# Mutations in a minibinder designed against Perkinsus H/ACA ribonucleoprotein complex subunit 2

Target sequence: MSDTEAPTATTTLYVSPIADPLMGGKLNARAMKLVKKAATTKCLRRGVPEVLKAIRKGQKGMILLAADVYPVDVIAHVPAYCEKNGIPYAYVPSRQALGTACQTKRAASVVLVIQPKDDSTYTKTYEQVLLLKNK

Starting 78-residue binder: SEEFEREVLKVKAEASRKIRRLVKKGRLSKEDGKEILRLIREPAPNEDEEEEVEDFVLDKLFDKNKEAFLLFFDLIEQ

The predicted pose of the binder on its target:
């Protein structure tokens, strides 16, 4: 899929063509703050295996995927899992920024922000991002 | 570009009206209302100060009026 748009033979620049919806600008900045807040309280799952396991076990939340992951096959199946399980998801432009927001030096390709409880420190930011994503 | 400027003025006017309404109804303090109206009128001199003020306003509006929150967000995205 990412290698073909109007049957192109190769892909040389990776913003994945399936990166929809893509968060940019101020929305991306707010999403990174959300990730950082969730990381501080250990309310994240990071990485494809851990995120998919959480989804299979019924964990609710919001999933952020990096649009610059290459090859695209690494995370291309995650949106279908989200759609099957009713999990909101969106792409962010940079796996490095996503990793930094997770408070790690490694890039992050997929994160799950666990659905907050009323007393979670990131509840307001989570609801803001979700509202802005769906507008 | 004239279309862009006209749209920005329209959004600013609408956001200002919503903010004044929130203050009149007591859902937003007079001090917070003044600060938000200043931000709508005069952008910050640098991105770091601008971002901090924008976050403050977004958080306040989200608590008080989701429509005003969305309008202000659209304003700062421009």
């Amino acid at each position: 899929m990412s290698d073909t748009e109007a049957p192109t033979a190769t892909t040389t620049l990776y913003v994945s063509p399936i990166a929809d919806p893509l968060m940019g600008g101020k929305l991306n900045a707010r999403a990174m703050k959300l990730v950082k807040k969730a990381a501080t309280t250990k309310c994240l799952r990071r990485g494809v295996p851990e995120v998919l396991k959480a989804i299979r076990k019924g964990q609710k939340g919001m999933i952020l995927l990096a649009a610059d992951v290459y090859p695209v096959d690494v995370i291309a199946h995650v949106p279908a899992y989200c759609e099957k399980n009713g999990i909101p998801y969106a792409y962010v432009p940079s796996r490095q920024a996503l990793g930094t927001a997770c408070q790690t030096k490694r890039a992050a390709s997929v994160v799950l922000v666990i659905q907050p409880k009323d007393d979670s420190t990131y509840t307001k930011t989570y609801e803001q991002v979700l509202l802005l994503k769906n507008k | 570009s004239e279309e862009f400027e006209r749209e920005v003025l329209k959004v600013k006017a609408e956001a200002s009206r919503k903010i004044r309404r929130l203050v009149k109804k007591g859902r937003l303090s007079k001090e917070d209302g003044k600060e938000i109206l200043r931000l709508i009128r005069e952008p910050a001199p640098n991105e770091d100060e601008e971002e901090e003020v924008e976050d403050f306003v977004l958080d306040k509006l989200f608590d008080k009026n989701k429509e005003a929150f969305l309008l202000f967000f659209d304003l700062i995205e421009q």

The target site comprised two helical stretches, one bearing Lys26, Leu27, Arg30 and Lys33 and the other Lys124, Glu127, Gln128, Leu131 and Leu132, together with Lys135 in a loop. Binder helices 3 and 4 faced this mixture of basic and nonpolar residues.

All structures and effects described here came from computational prediction, and none was confirmed by experiment. Mutations refer to the binder, and each mutant was compared with the baseline, the best design up to that point.

## 1. L58Q+D59N+K66E+F69W

The predicted effect of L58Q+D59N+K66E+F69W was strongly negative. In the baseline, Leu58 packed against target Arg30, Asp59 formed a salt bridge with that arginine, Lys66 lay against target Leu131, and Phe69 covered target Gln128, Leu131 and Leu132. The mutant could not be placed reliably, and its changes in polarity, charge and bulk could not be separated.

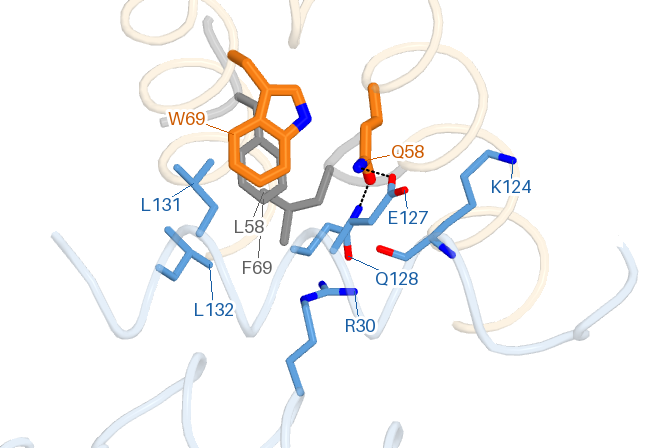
F69W and L58Q near target Arg30, Gln128, Leu131 and Leu132, with old side chains gray, new ones orange and target residues blue. Only one of the repeated predictions is pictured each time, with dashes for its possible hydrogen bonds; the text follows the consensus of the predictions, so the two can differ.

## 2. E54D+F62N

E54D+F62N had a negative predicted effect. Binder Glu54 had paired with target Lys26, while Phe62 had spanned target Lys124, Glu127, Gln128 and Leu131. No dependable binding mode emerged, plausibly because a small amide could not replace the ring's broad packing surface, although the shorter acid may have contributed.

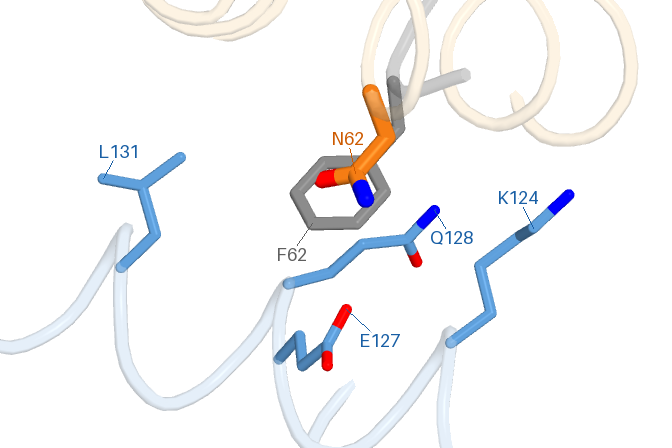
F62N beside target Lys124, Glu127, Gln128 and Leu131.

## 3. E54W+E77D

For E54W+E77D, the predicted effect was essentially neutral, and the baseline was kept. Trp54 made no lasting contact in place of the salt bridge to target Lys26. Asp77, like the glutamate before it, packed on that lysine and hydrogen-bonded to its backbone. The Glu54 bridge therefore appeared dispensable here.

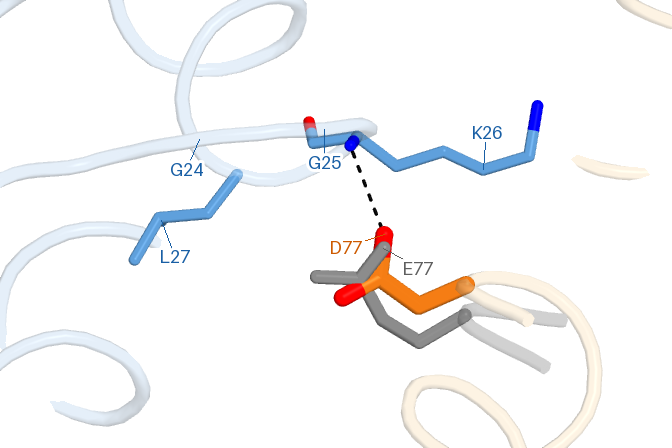
E77D beside target Gly24, Gly25, Lys26 and Leu27.

## 4. L58E+I76Y

L58E+I76Y was strongly negative in the prediction. Leu58 had rested on target Arg30, and Ile76 had only grazed target Lys26. Although glutamate could in principle pair with arginine, the complex became uncertain. Loss of the leucine's nonpolar shape or crowding by tyrosine could have been responsible.

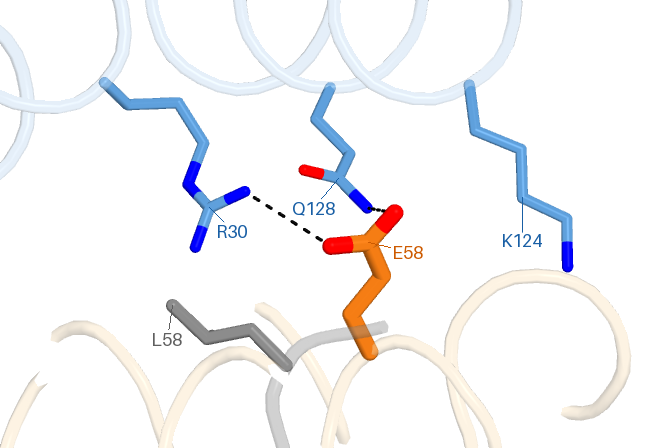
L58E near target Arg30, Lys124 and Gln128.

## 5. E2L+K10R+F73H+E77S

The predicted effect of E2L+K10R+F73H+E77S was positive, and this mutant became the baseline. His73 preserved the phenylalanine's packing on target Lys26, Leu27 and Leu132, whereas Ser77 gave up the backbone hydrogen bond and only brushed Lys26. Positions 2 and 10, in helix 1, made no persistent target contact. Binder Leu70 gained packing on target Leu132, and binder Glu51 lost its bridge to target Lys33. A smaller, more polar ring may have suited this partly charged patch, but no mutation was tested alone.

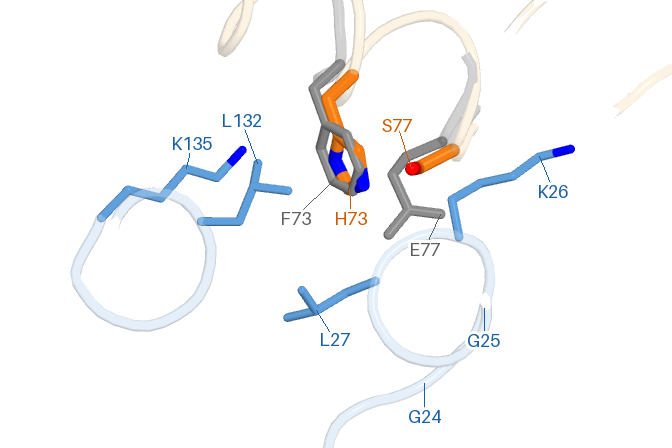
F73H and E77S near target Lys26, Leu27, Leu132 and Lys135.

## 6. L58R+F62M

With L58R+F62M, the predicted effect was strongly negative. Position 58 now carried a positive charge where leucine had met target Arg30, and flexible methionine replaced the ring lying on target Leu131 and its neighbors. Repulsion and poorer packing were both plausible reasons why no credible complex was obtained.

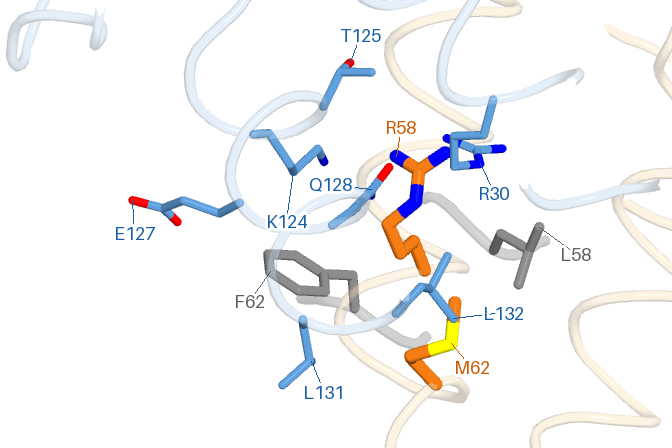
F62M and L58R, overlaid on the earlier design's pose, near target Arg30, Lys124, Gln128 and Leu131.

## 7. A13R+N46R

A13R+N46R gave a positive predicted effect and was carried forward. Neither position 13, in helix 1, nor position 46, in a loop, touched the target consistently before or after mutation. The contacts did not explain the gain.

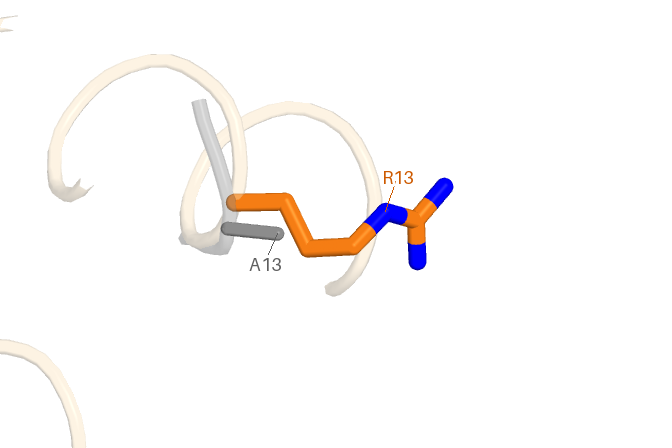
A13R, with no target residue close enough to be drawn.

## 8. K30R+D59N

The prediction for K30R+D59N was negative. Binder position 30, in helix 2, stayed clear of the target. Asn59 retained packing on target Lys124 and a hydrogen bond to target Gln128 but, being neutral, lost the salt bridge to target Arg30. Binder Glu54 and Leu58 also lost their contacts, while binder Glu52 gained a bridge to target Lys33. Neither mutation could be singled out as the cause.

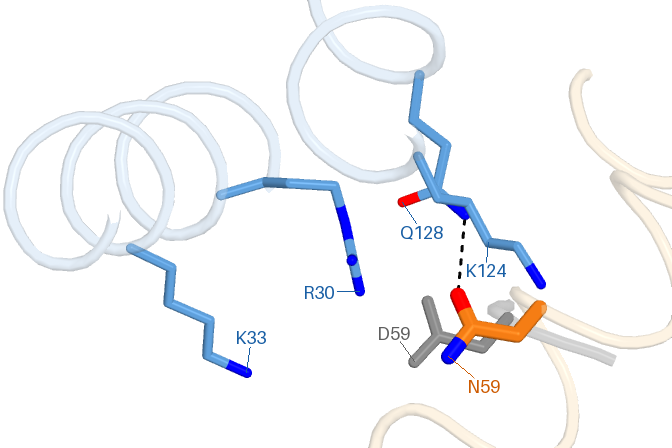
D59N among target Arg30, Lys33, Lys124 and Gln128.

## 9. D59Y+D74E

A strongly negative predicted effect followed D59Y+D74E. Asp59 had sat among target Arg30, Lys124 and Gln128, and Asp74 had paired with target Lys135. The mutant's placement was unresolved. Tyrosine may have been too bulky for a site occupied by a short polar group, though the longer acid at 74 was not excluded.

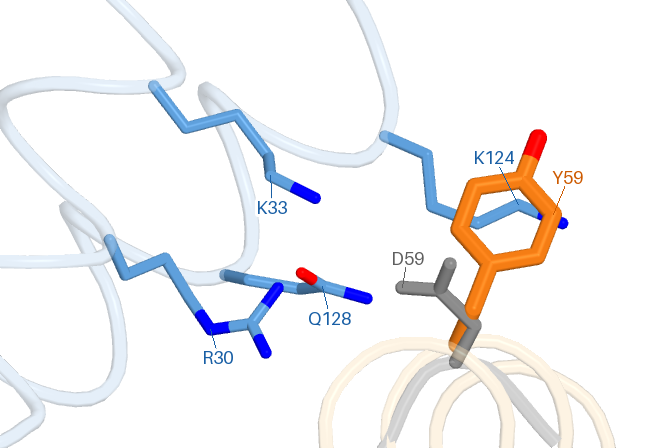
D59Y among target Arg30, Lys33, Lys124 and Gln128.

## 10. L58R+F62Y+K66Q

L58R+F62Y+K66Q had a strongly negative predicted effect. It altered the residue packed on target Arg30 and two that lay on target Leu131, leaving no reliable arrangement of the chains. As in mutant 6, an arginine facing the target's arginine was a possible liability.

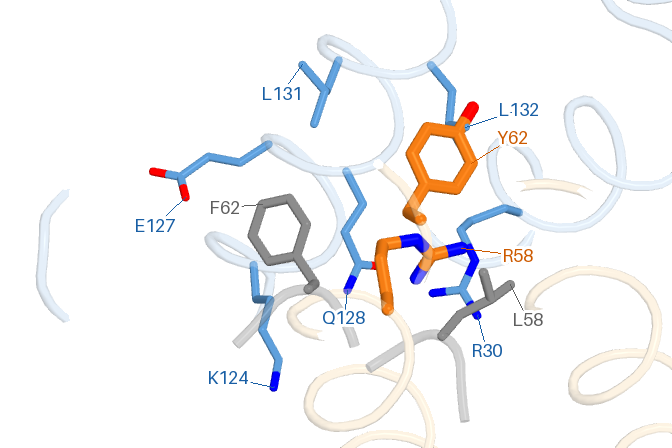
F62Y and L58R, overlaid on the earlier design's pose, near target Arg30, Lys124, Gln128 and Leu131.

## 11. F62S+I76V

For F62S+I76V, the predicted effect was strongly negative. Both mutations trimmed packing side chains: Phe62 from the target helix bearing Leu131, and Ile76 from target Lys26. The binding mode became uncertain, probably more through loss of the large ring than of a single methyl group.

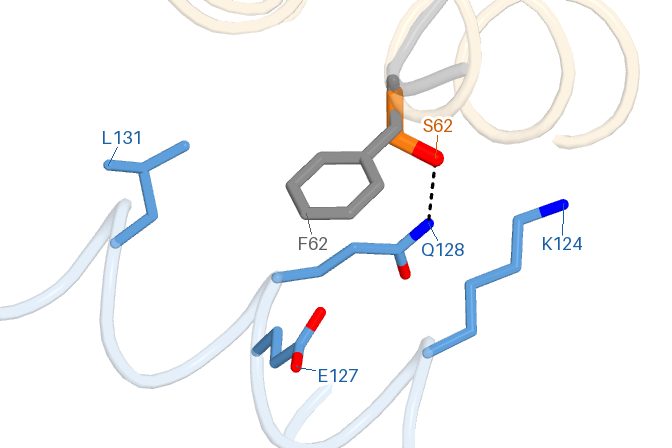
F62S beside target Lys124, Glu127, Gln128 and Leu131.

## 12. D55E+L70F+H73K

D55E+L70F+H73K proved strongly negative in the prediction. Asp55 had bridged to target Arg30, Leu70 had packed on target Leu131, Leu132 and Lys135, and His73 had lain against target Lys26. The mutant had no well-defined position. Longer or bulkier side chains at 55 and 70, or a new positive charge near Lys26, may have disturbed the fit.

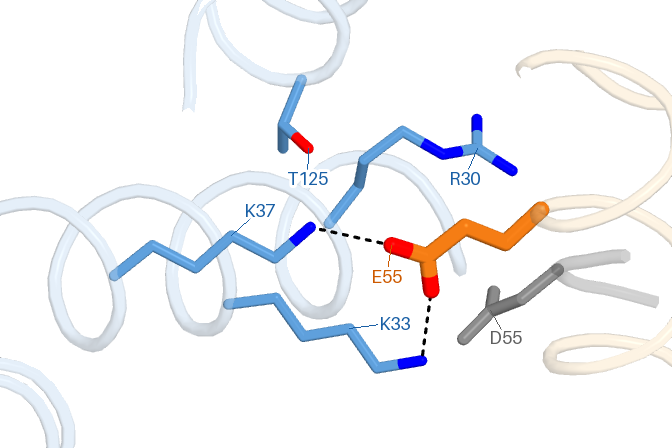
D55E near target Arg30, Lys33 and Lys37.

## 13. F62Y+F69Y

The predicted effect of F62Y+F69Y was strongly negative. Both phenylalanines had packed on target Gln128 and Leu131. Two added hydroxyl groups were enough to leave the complex unresolved, suggesting that at least one ring occupied a space with little room for a polar extension.

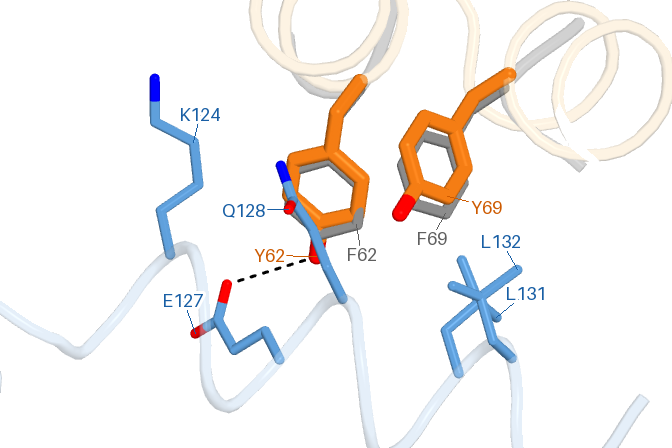
F62Y and F69Y beside target Lys124, Glu127, Gln128, Leu131 and Leu132.

## 14. L58I+S77A

L58I+S77A produced a strongly negative predicted effect. Ile58 still packed on target Arg30, and Ala77 skimmed target Lys26 as serine had. These contacts did not account for the decline, although isoleucine's branching next to the backbone may have suited the helix less well.

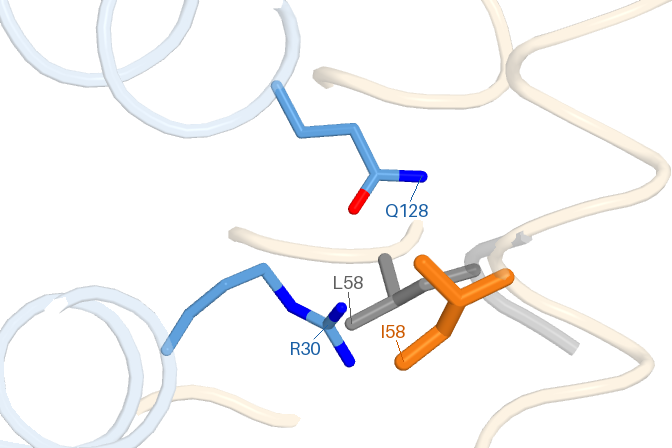
L58I beside target Arg30 and Gln128.

## 15. K18L+D59N+L75I

For K18L+D59N+L75I, the predicted effect was positive, making it the new baseline. Positions 18 and 75, in helices 1 and 4, had no steady target contact. Asn59 again kept its interactions with target Lys124 and Gln128 without bridging to target Arg30. Binder Glu52 gained a bridge to target Lys33, while binder Leu58 and Ile76 lost their packing. Since D59N also appeared in mutant 8, the accompanying mutations seemed to matter, and a charge at 59 appeared unnecessary.

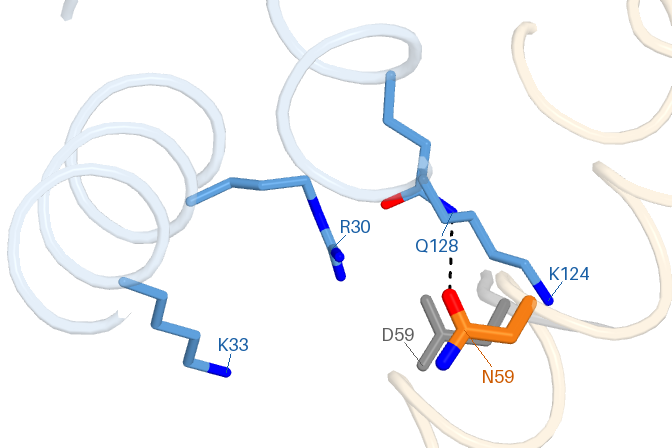
D59N among target Arg30, Lys33, Lys124 and Gln128.

## 16. L28I+F56M

L28I+F56M had a positive predicted effect and was adopted. Neither loop position 28 nor helix 3 position 56 engaged the target. However, binder Leu58 and Ile76 regained packing on target Arg30 and Lys26, respectively, and binder Glu50 formed a bridge to Lys26. Binder Glu52 and Asp55 lost bridges to target Lys33. Repacking within the binder may have adjusted how its helices met the site.

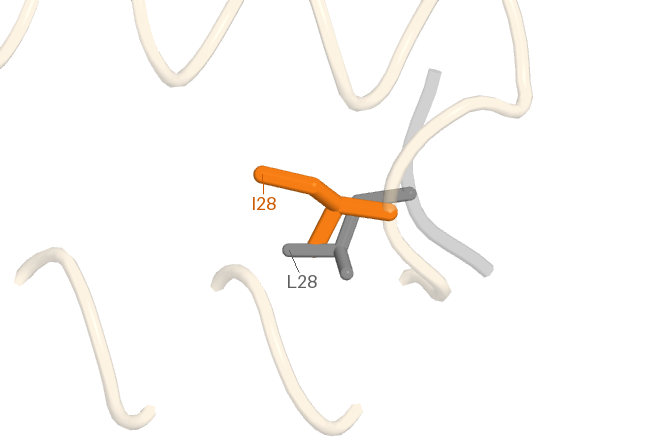
L28I, with no target residue near enough to be shown.

## 17. D55V+L58V+I76Y

The predicted effect of D55V+L58V+I76Y was strongly negative. It removed the acid paired with target Arg30, shortened the leucine packed on that arginine, and enlarged the residue against target Lys26. No trustworthy complex resulted, and any of the three could have contributed.

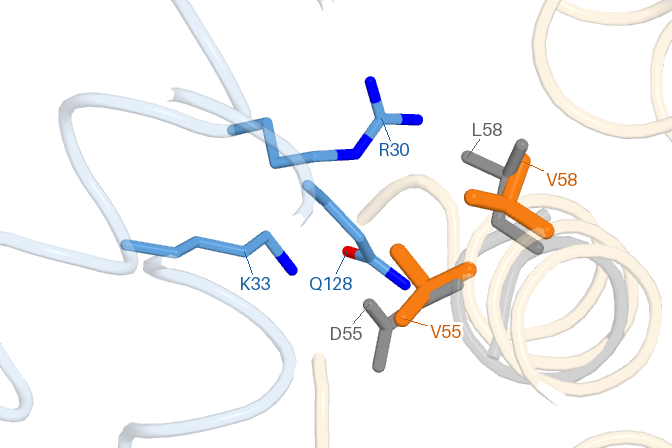
L58V and D55V near target Arg30, Lys33 and Gln128.

## Best design and preferences of the target

Mutant 16 was the best overall, with a confidently modelled interface and a predicted effect that was strongly positive relative to the start. It carried E2L+K10R+A13R+K18L+L28I+N46R+F56M+D59N+F73H+L75I+E77S.

Final sequence: SLEFEREVLRVKREASRLIRRLVKKGRISKEDGKEILRLIREPAPREDEEEEVEDMVLNKLFDKNKEAFLLFHDIISQ

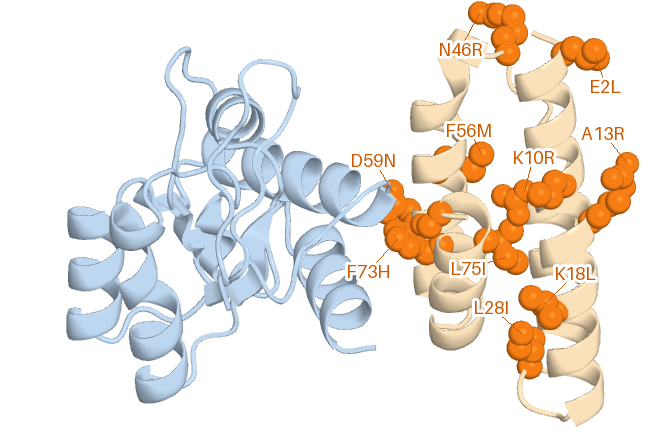
The final complex, with the target pale blue, the binder pale orange and side chains that differ from the start as orange spheres.

The predictions favored a nonpolar center, with binder Phe62, Phe69 and Leu70 covering the target's Gln128, Leu131 and Leu132 patch, and binder Leu58 against target Arg30. Every mutant altering one of these fared worse, although none isolated a single position. Binder acids met the surrounding basic residues of the target: Asp55 at Arg30, Asp63 at Lys124, Asp74 at Lys135, and Glu50 and the apparently dispensable Glu54 at Lys26.

Position 59 accepted a short polar side chain, aspartate or asparagine, that hydrogen-bonded to target Gln128. Position 73 accepted a phenylalanine or histidine ring, with Ile76 and Ser77 completing the packing on target Lys26. Most retained mutations lay outside the interface. Within it, the predictions argued against positive charges facing target Arg30 or Lys26, tyrosine at 59 or 76, and even conservative changes to the central leucines and phenylalanines.